Editing a minibinder against a DUF5082 domain-containing protein

The target is a DUF5082 domain-containing protein from Cyanobacteriota.

Target sequence: MSKESYKNKMDSIKRDIARKRAEITSWNDKIKDCQAKKKQQREYYSKLIKAARDSSSKASHRSTMNSSLKSIDYSIASYRSNIANIKRGIESLQTALKNTQEAYKKVK

Starting binder: SQRAQTEAFIAGISKHMAKLRQKLANVEEAIKSDPGASEEIQEVRRLARAQILQHLSQLSDLRAENVAKLQ

Predicted complex (target, then binder):
């Protein structure tokens, strides 16, 4: 394998890593949006609970809030799993890059 | 195992969707059976209904994505 072929392989791996890091940023942005939505839900239902005149209405609002938060939490859990998978892929690519860099140094 | 974890996650989504369907039925009944309620009360009910429908749609998509991982 020539020096040029090793260099092209290293450049390809670097591009793949950069692409995967951008995907992680995108998933983290989705998680941040979910956290903001959870905060908005807590604030909205806090107002409804405070305004409610009886314990039955307060309990109903709490139950609805908790169901909304749990729905959002399922999305967050899925997004975090996606990030973990991408990070494992980056680790494999970083090992391949290191090995390719070592092989490049040995040509000639 | 990852298959068992994915199956447990799917089951959790399905169980939560069943609870949301019951809450949807309850809120739809409240809207229908209490037309004399204040507009303020009925608007809170309509917003809850819309939110539950949105969550059901999103959870259905999420569930389908995880079922596909088992293929």
């Amino acid at each position: 394998m020539s020096k040029e072929s090793y260099k092209n392989k290293m450049d390809s791996i670097k591009r793949d890593i950069a692409r995967k890091r951008a995907e992680i940023t995108s998933w983290n942005d989705k998680i941040k949006d979910c956290q903001a939505k959870k905060k908005q839900q807590r604030e909205y239902y806090s107002k409804l609970i405070k305004a409610a005149r009886d314990s039955s209405s307060k309990a109903s609002h709490r139950s609805t809030m908790n169901s909304s938060l749990k729905s959002i939490d399922y999305s967050i859990a899925s997004y975090r799993s996606n990030i973990a998978n991408i990070k494992r892929g980056i680790e494999s690519l970083q090992t391949a890059l290191k090995n390719t860099q070592e092989a490049y140094k040995k040509v000639k | 195992s990852q298959r068992a974890q994915t199956e447990a996650f799917i089951a959790g989504i399905s169980k939560h969707m069943a609870k949301l369907r019951q809450k949807l039925a309850n809120v739809e009944e409240a809207i229908k059976s209490d037309p004399g309620a204040s507009e303020e009360i009925q608007e809170v009910r309509r917003l809850a209904r819309a939110q539950i429908l949105q969550h059901l749609s999103q959870l259905s998509d999420l569930r389908a994505e995880n079922v596909a991982k088992l293929q």

Every structure and outcome here is computed, and none comes from a measurement.

The first design edits the starting binder with Lys23Glu and Gln51Leu. Lys23, on the first helix, hydrogen-bonds to target Ser63 and rests against Ser67; Gln51, on the second, hydrogen-bonds to target Gln41, Tyr45 and Ser68. Predicted binding is greatly reduced, so the start remains the current lead. Glu23 finds a hydrogen bond to Ser67, but Leu51 only grazes Gln41 and Tyr45. Leucine's side chain cannot hydrogen-bond, which probably suits this polar patch poorly, though the charge reversal may also cost.

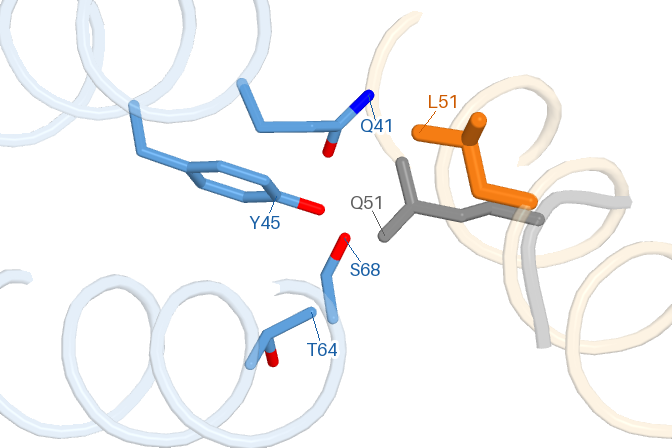
Gln51Leu near target Gln41, Tyr45, Thr64 and Ser68, with the old side chain gray, the new one orange and the target blue. Here and below, any dashes link polar atoms that lie close in one sampled model; the text follows the consensus of the predictions, so the two can differ.

Next come Gln58Asn and Leu62Val, both on the second helix. Gln58 has no stable contact, and Leu62 lies against target Tyr74 and Ser78. This design ranks higher and becomes the current lead. Val62 sits on target Ser75, Asn58 still has no stable partner, and binder Leu47 gains contact with target Tyr44. Shorter side chains may let the helix settle better, but the credit cannot be divided.

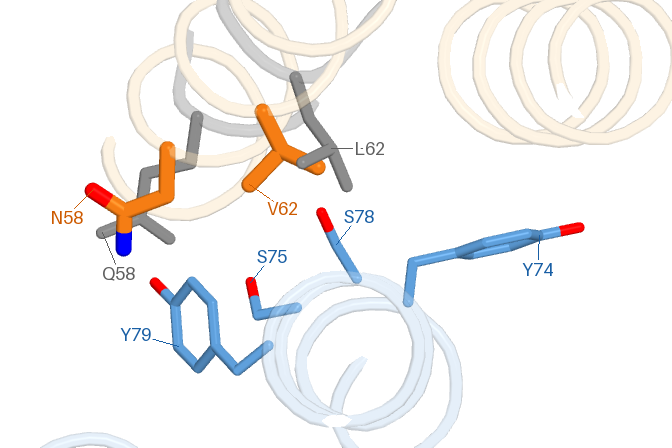
Leu62Val and Gln58Asn with target Tyr74, Ser75, Ser78 and Tyr79.

Phe9Tyr is paired with Leu59Gln. Phe9, on the first helix, covers target Tyr74, Ala77 and Ser78, while Leu59, on the second, touches Ser71 and Tyr74. The design is far less likely to bind, by the model, and is dropped. No reliable placement on the target emerges. Both edits add polar groups beside Tyr74, where burying them could be costly.

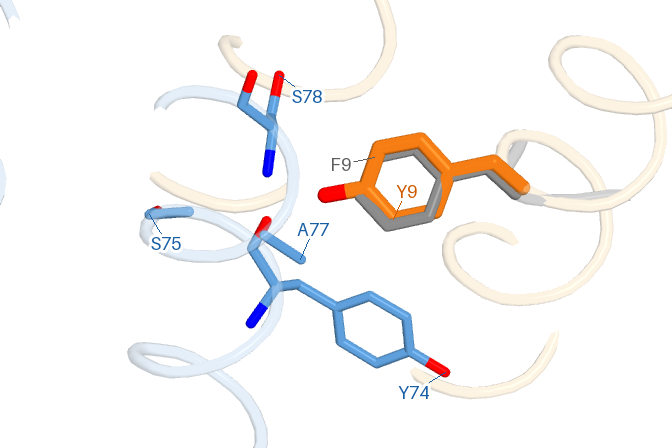
Phe9Tyr, laid onto the earlier design's pose, with target Tyr74, Ser75, Ala77 and Ser78.

Another design combines His16Phe and Leu59Ser. His16, on the first helix, lies against target Ser67, Lys70, Ser71 and Tyr74, hydrogen-bonding to Ser71 and the Ser67 backbone; Leu59 touches Ser71 and Tyr74. Predicted binding is essentially unchanged, and the current lead stays. Phe16 keeps the same neighbors without the hydrogen bonds, and Ser59 hardly reaches Ser71. Either both edits are tolerated or one offsets the other.

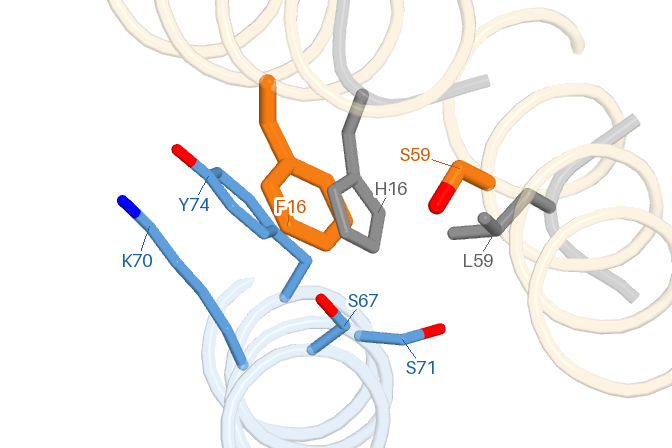
His16Phe and Leu59Ser with target Ser67, Lys70, Ser71 and Tyr74.

Gln2Tyr and Val62Tyr introduce two aromatic rings. Gln2, at the binder's N-terminal end, brushes target Asn85 and Arg88, and Val62 rests on Ser75. The design ranks much worse and is set aside. The model cannot settle on a bound arrangement. Tyrosine may be too bulky for a site that accepts leucine and valine, although Tyr2 could share the blame.

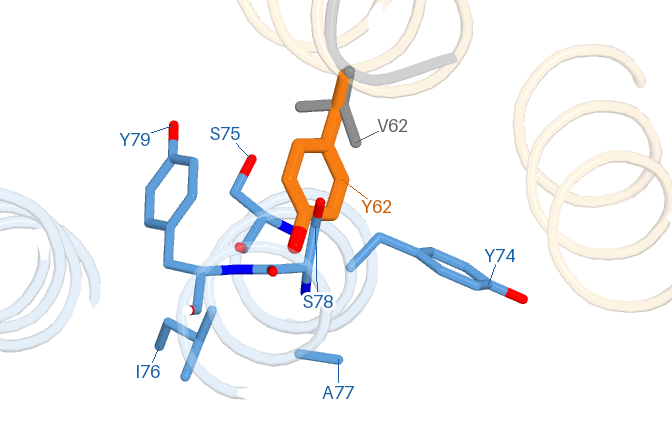
Val62Tyr, laid onto the earlier design's pose, with target Tyr74, Ser75, Ile76, Ala77, Ser78 and Tyr79.

The next edits are Phe9Ala and Glu65Arg. Phe9 spans target Tyr74, Ala77 and Ser78, while Glu65, late in the second helix, only skims target Trp27. This design is predicted to bind far more weakly and is not kept. Its position on the target is uncertain. Removing the ring plausibly leaves a nonpolar surface uncovered, though the charge reversal is not tested separately.

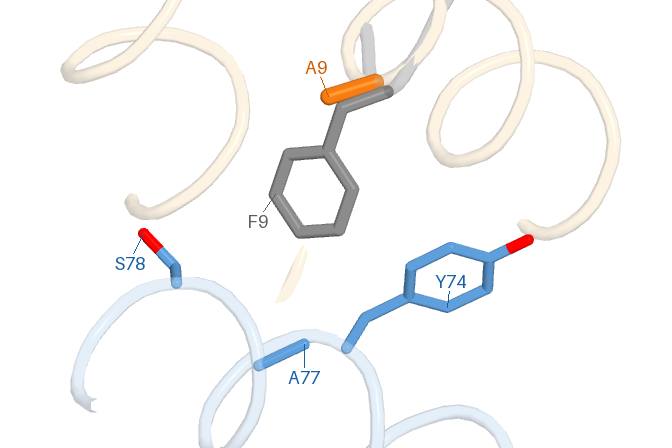
Phe9Ala, laid onto the earlier design's pose, with target Tyr74, Ala77 and Ser78.

His16Phe returns, now with Gln54Leu. His16 touches target Ser67, Lys70, Ser71 and Tyr74 and hydrogen-bonds to both serines; Gln54, on the second helix, has no lasting contact. Predicted binding is improved, and this becomes the current lead. Phe16 occupies the same site, Leu54 stays clear of the target, and binder Glu40 picks up target Ala52 and Arg53. A nonpolar ring may fit well between Tyr74 and the hydrocarbon stem of Lys70, while leucine may steady the helix. Neither edit is isolated.

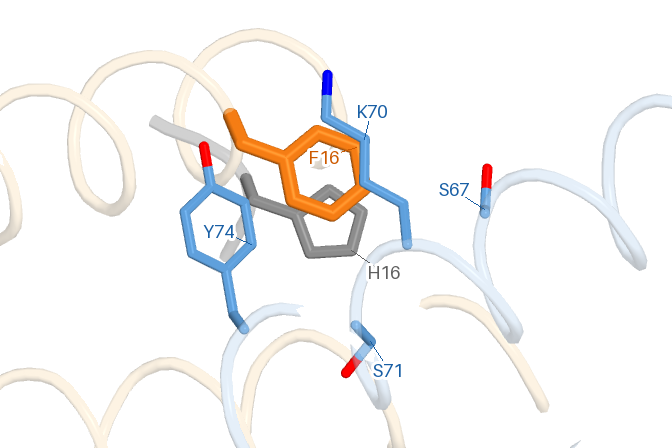
His16Phe with target Ser67, Lys70, Ser71 and Tyr74.

Lys19Glu is tried with His55Ala. In the current lead, Lys19 on the first helix has no persistent contact, and His55 on the second presses against target Ser67, Ser68 and Ser71. The design is predicted to bind more tightly and takes over as the current lead. Ala55 hydrogen-bonds to Ser71 through its backbone, and Glu19 lightly touches target Lys70. Binder Leu47 gains target Tyr45, Gln51 bonds to Gln41, and Asn58 bonds to the Ser71 backbone. Alanine probably lets the helices approach more closely, and a negative charge near Lys70 may also help.

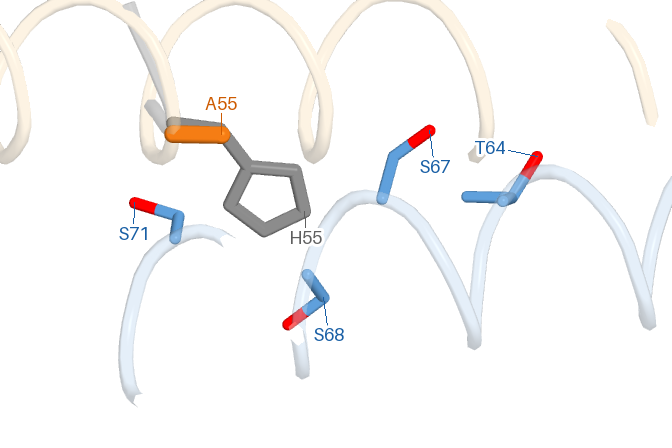
His55Ala with target Thr64, Ser67, Ser68 and Ser71.

The following design carries Gln2Arg and Phe16Ile. Gln2 is in faint contact with target Asn85 and Arg88, and Phe16 covers Ser67, Lys70, Ser71 and Tyr74. It ranks far lower and is discarded. Ile16 keeps Lys70 and Tyr74 but loses both serines, and the backbone of binder Gly12 no longer bonds to Tyr74. Arg2 lies against the like-charged Arg88. Poorer filling and repulsion are both plausible causes.

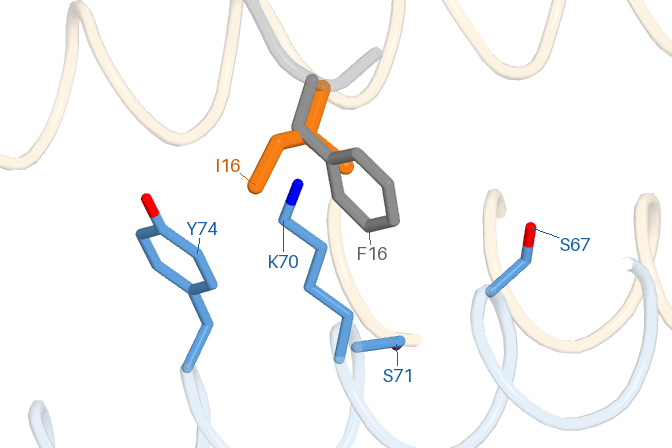
Phe16Ile with target Ser67, Lys70, Ser71 and Tyr74.

Glu19Gln accompanies Leu47Tyr. Glu19 just reaches target Lys70, and Leu47, on the second helix, nestles against Tyr44 and Tyr45. Predicted binding falls sharply, so the current lead stands. There is no dependable complex to inspect. A larger ring may crowd the two target tyrosines, and glutamine gives up any charge attraction to Lys70.

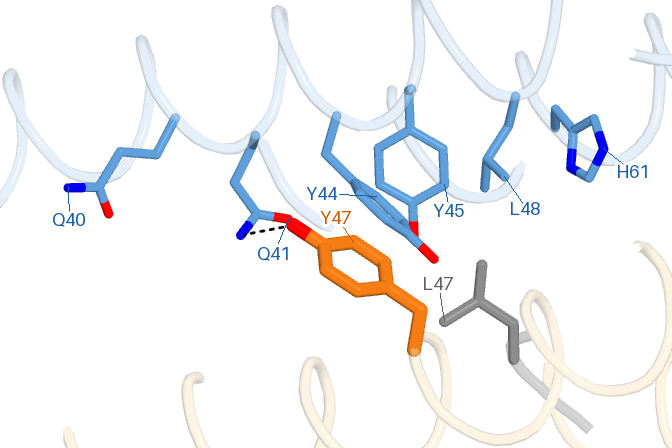
Leu47Tyr with target Gln40, Gln41, Tyr44, Tyr45, Leu48 and His61.

Phe16His and Asn58Gln restore two starting residues. Phe16 lies across target Ser67, Lys70, Ser71 and Tyr74, and Asn58 now hydrogen-bonds to Ser75 and to both the side chain and backbone of Ser71. The design ranks much worse and is not carried forward. His16 bonds to Ser71 but misses Ser67, while Gln58 keeps only Ser75. The longer amide may overshoot Ser71 in this interface, and histidine may fill its site less well.

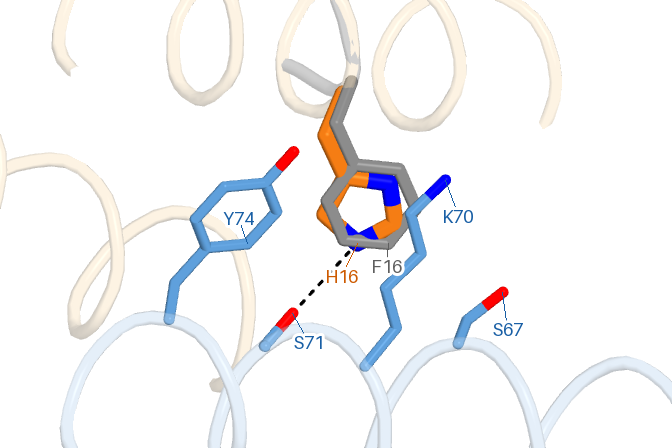
Phe16His with target Ser67, Lys70, Ser71 and Tyr74.

Ile13Val and Glu40Asp each remove one carbon. Ile13, on the first helix, touches target Tyr74. Glu40, early in the second, contacts target Ala52, Arg53 and Ser57 and hydrogen-bonds to Ser57 and the backbones of Arg53 and Asp54, close to the latter's negative charge. The design ranks about level with the current lead, which is retained. Val13 still reaches Tyr74, but Asp40 holds no stable contact. The loop contacts apparently add little, perhaps because they are exposed to water and offset by repulsion from Asp54.

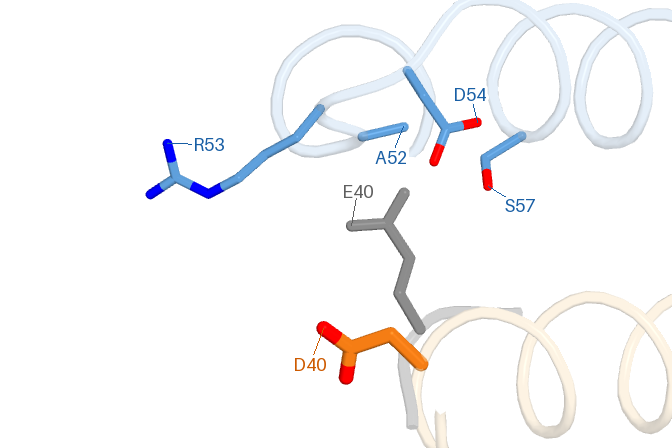
Glu40Asp with target Ala52, Arg53, Asp54 and Ser57.

Leu20Phe comes with Leu47Pro. Leu20, on the first helix, grazes target Ser67, and Leu47 sits against Tyr44 and Tyr45. By the model, this design is much less likely to bind, and it is dropped. Phe20 makes fuller contact with Ser67, but Pro47 scarcely meets Tyr44, and binder Gly12 and Lys23 lose hydrogen bonds. Proline probably disturbs the helix as well as removing the leucine's packing, though the added bulk at position 20 may contribute.

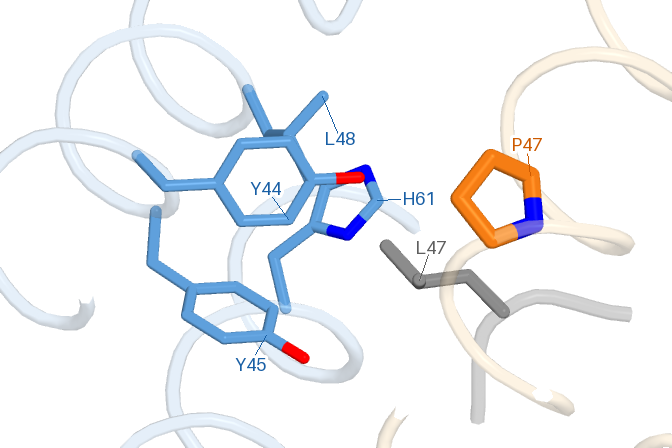
Leu47Pro with target Tyr44, Tyr45, Leu48 and His61.

Another pair is Phe16Trp and Asn58Leu. Phe16 fills the space by target Ser67, Lys70, Ser71 and Tyr74, and Asn58 hydrogen-bonds to Ser71 and Ser75. Predicted binding is strongly reduced, leaving the current lead in place. The model offers no trustworthy docking. Tryptophan may be too large, and leucine cannot replace the amide's hydrogen bonds.

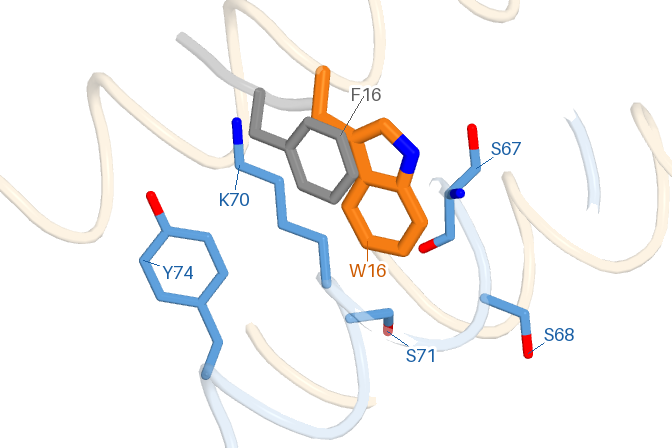
Phe16Trp, laid onto the earlier design's pose, with target Ser67, Ser68, Lys70, Ser71 and Tyr74.

Glu40His is combined with Leu59Met. Glu40 engages the target loop from Ala52 to Asp54 and nearby Ser57, while Leu59 contacts Ser71 and Tyr74. The design ranks far lower and is set aside. Its binding mode is unresolved. Designs with Asp40 or Ser59 gave up contacts at these positions without falling in rank, so lost contacts alone do not explain this result.

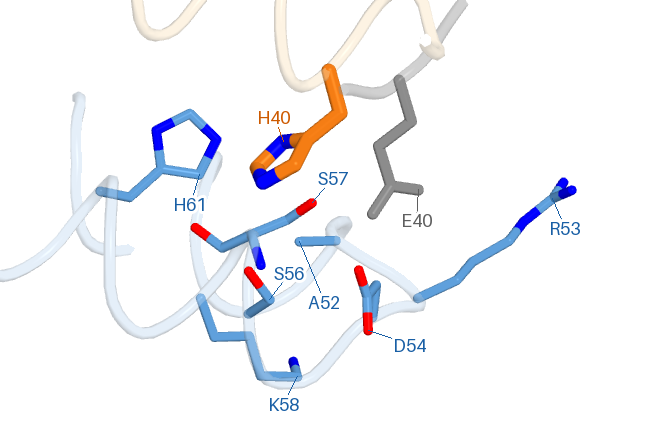
Glu40His, laid onto the earlier design's pose, with target Ala52, Arg53, Asp54, Ser56, Ser57, Lys58 and His61.

Phe9Val and Leu59Thr change two neighbors of target Tyr74. Phe9 also touches target Ala77 and Ser78, and Leu59 touches Ser71. The design is predicted to bind much more weakly and is not kept. No convincing complex forms in the model. Valine likely covers too little of the ring's site, and both new residues branch near the backbone, which tends to destabilize helices.

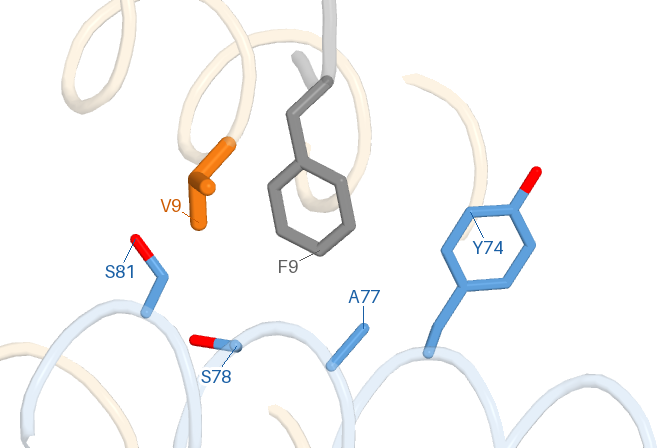
Phe9Val with target Tyr74, Ala77, Ser78 and Ser81.

Phe16Asn is paired with Asn58Lys. Phe16 rests on target Ser67, Lys70, Ser71 and Tyr74, and Asn58 bridges Ser71 and Ser75. The design ranks far worse, and the current lead holds. The binder has no well-defined place on the target. Asparagine probably underfills the ring's site, while lysine may be too long and too costly to bury between the helices.

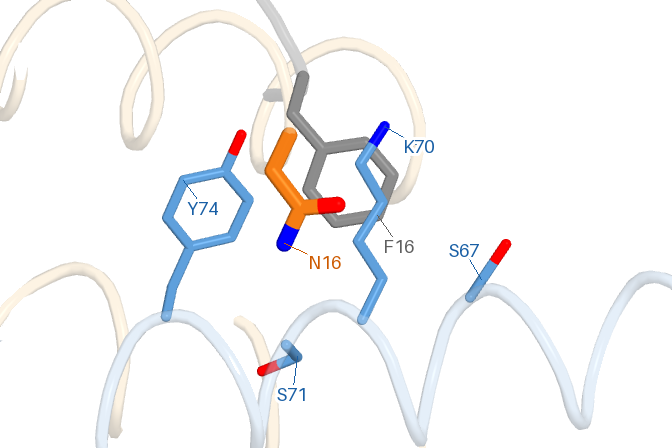
Phe16Asn with target Ser67, Lys70, Ser71 and Tyr74.

The best design overall carries His16Phe, Lys19Glu, Gln54Leu, His55Ala, Gln58Asn and Leu62Val. It ranks far higher than the start, and its interface is predicted with confidence.

Final binder: SQRAQTEAFIAGISKFMAELRQKLANVEEAIKSDPGASEEIQEVRRLARAQILLALSNLSDVRAENVAKLQ

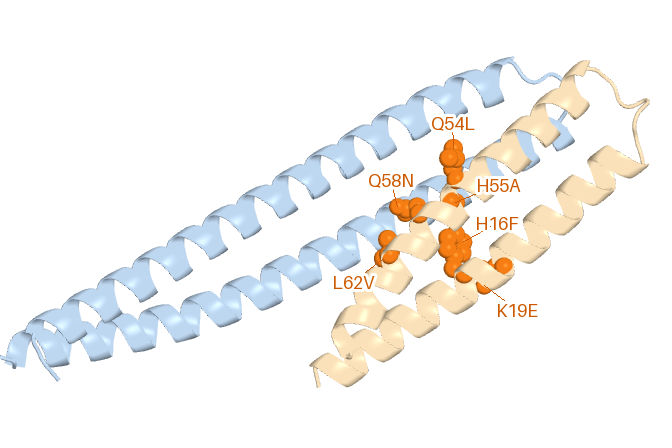
The whole final complex, with the target pale blue, the binder pale orange and side chains that differ from the start as orange spheres.

The predictions favor a nonpolar cluster around target Tyr74, formed by binder Phe9, Ile13, Phe16 and Leu59, with a hydrogen bond from the Gly12 backbone. Phenylalanine is the preferred residue at both 9 and 16. Every design replacing Phe9 ranks far lower, as does every design replacing Phe16 in the current lead, although histidine at 16 supports the earlier modelled complexes. Position 13 appears to accept valine.

Along target Ser71 and Ser75, the predictions favor compact binder side chains: alanine at 55, a hydrogen-bonding asparagine at 58 and valine at 62. Leucine at 47 suits target Tyr44 and Tyr45. Polar contacts complete the modelled interface, with binder Gln51 bonding to target Gln41, Lys23 to Ser63 and Ser67, Asn66 to Ser78 and Lys69 to Asn82, though the last two are untested. Binder Glu19 may complement target Lys70, while the loop contacts of Glu40 seem dispensable.

The predictions argue against larger rings at binder positions 9, 16, 47 and 62, proline within the second helix, leucine in place of the amides at 51 and 58, and positive charge beside target Arg88. Because all edits come in pairs, each of these preferences is an inference.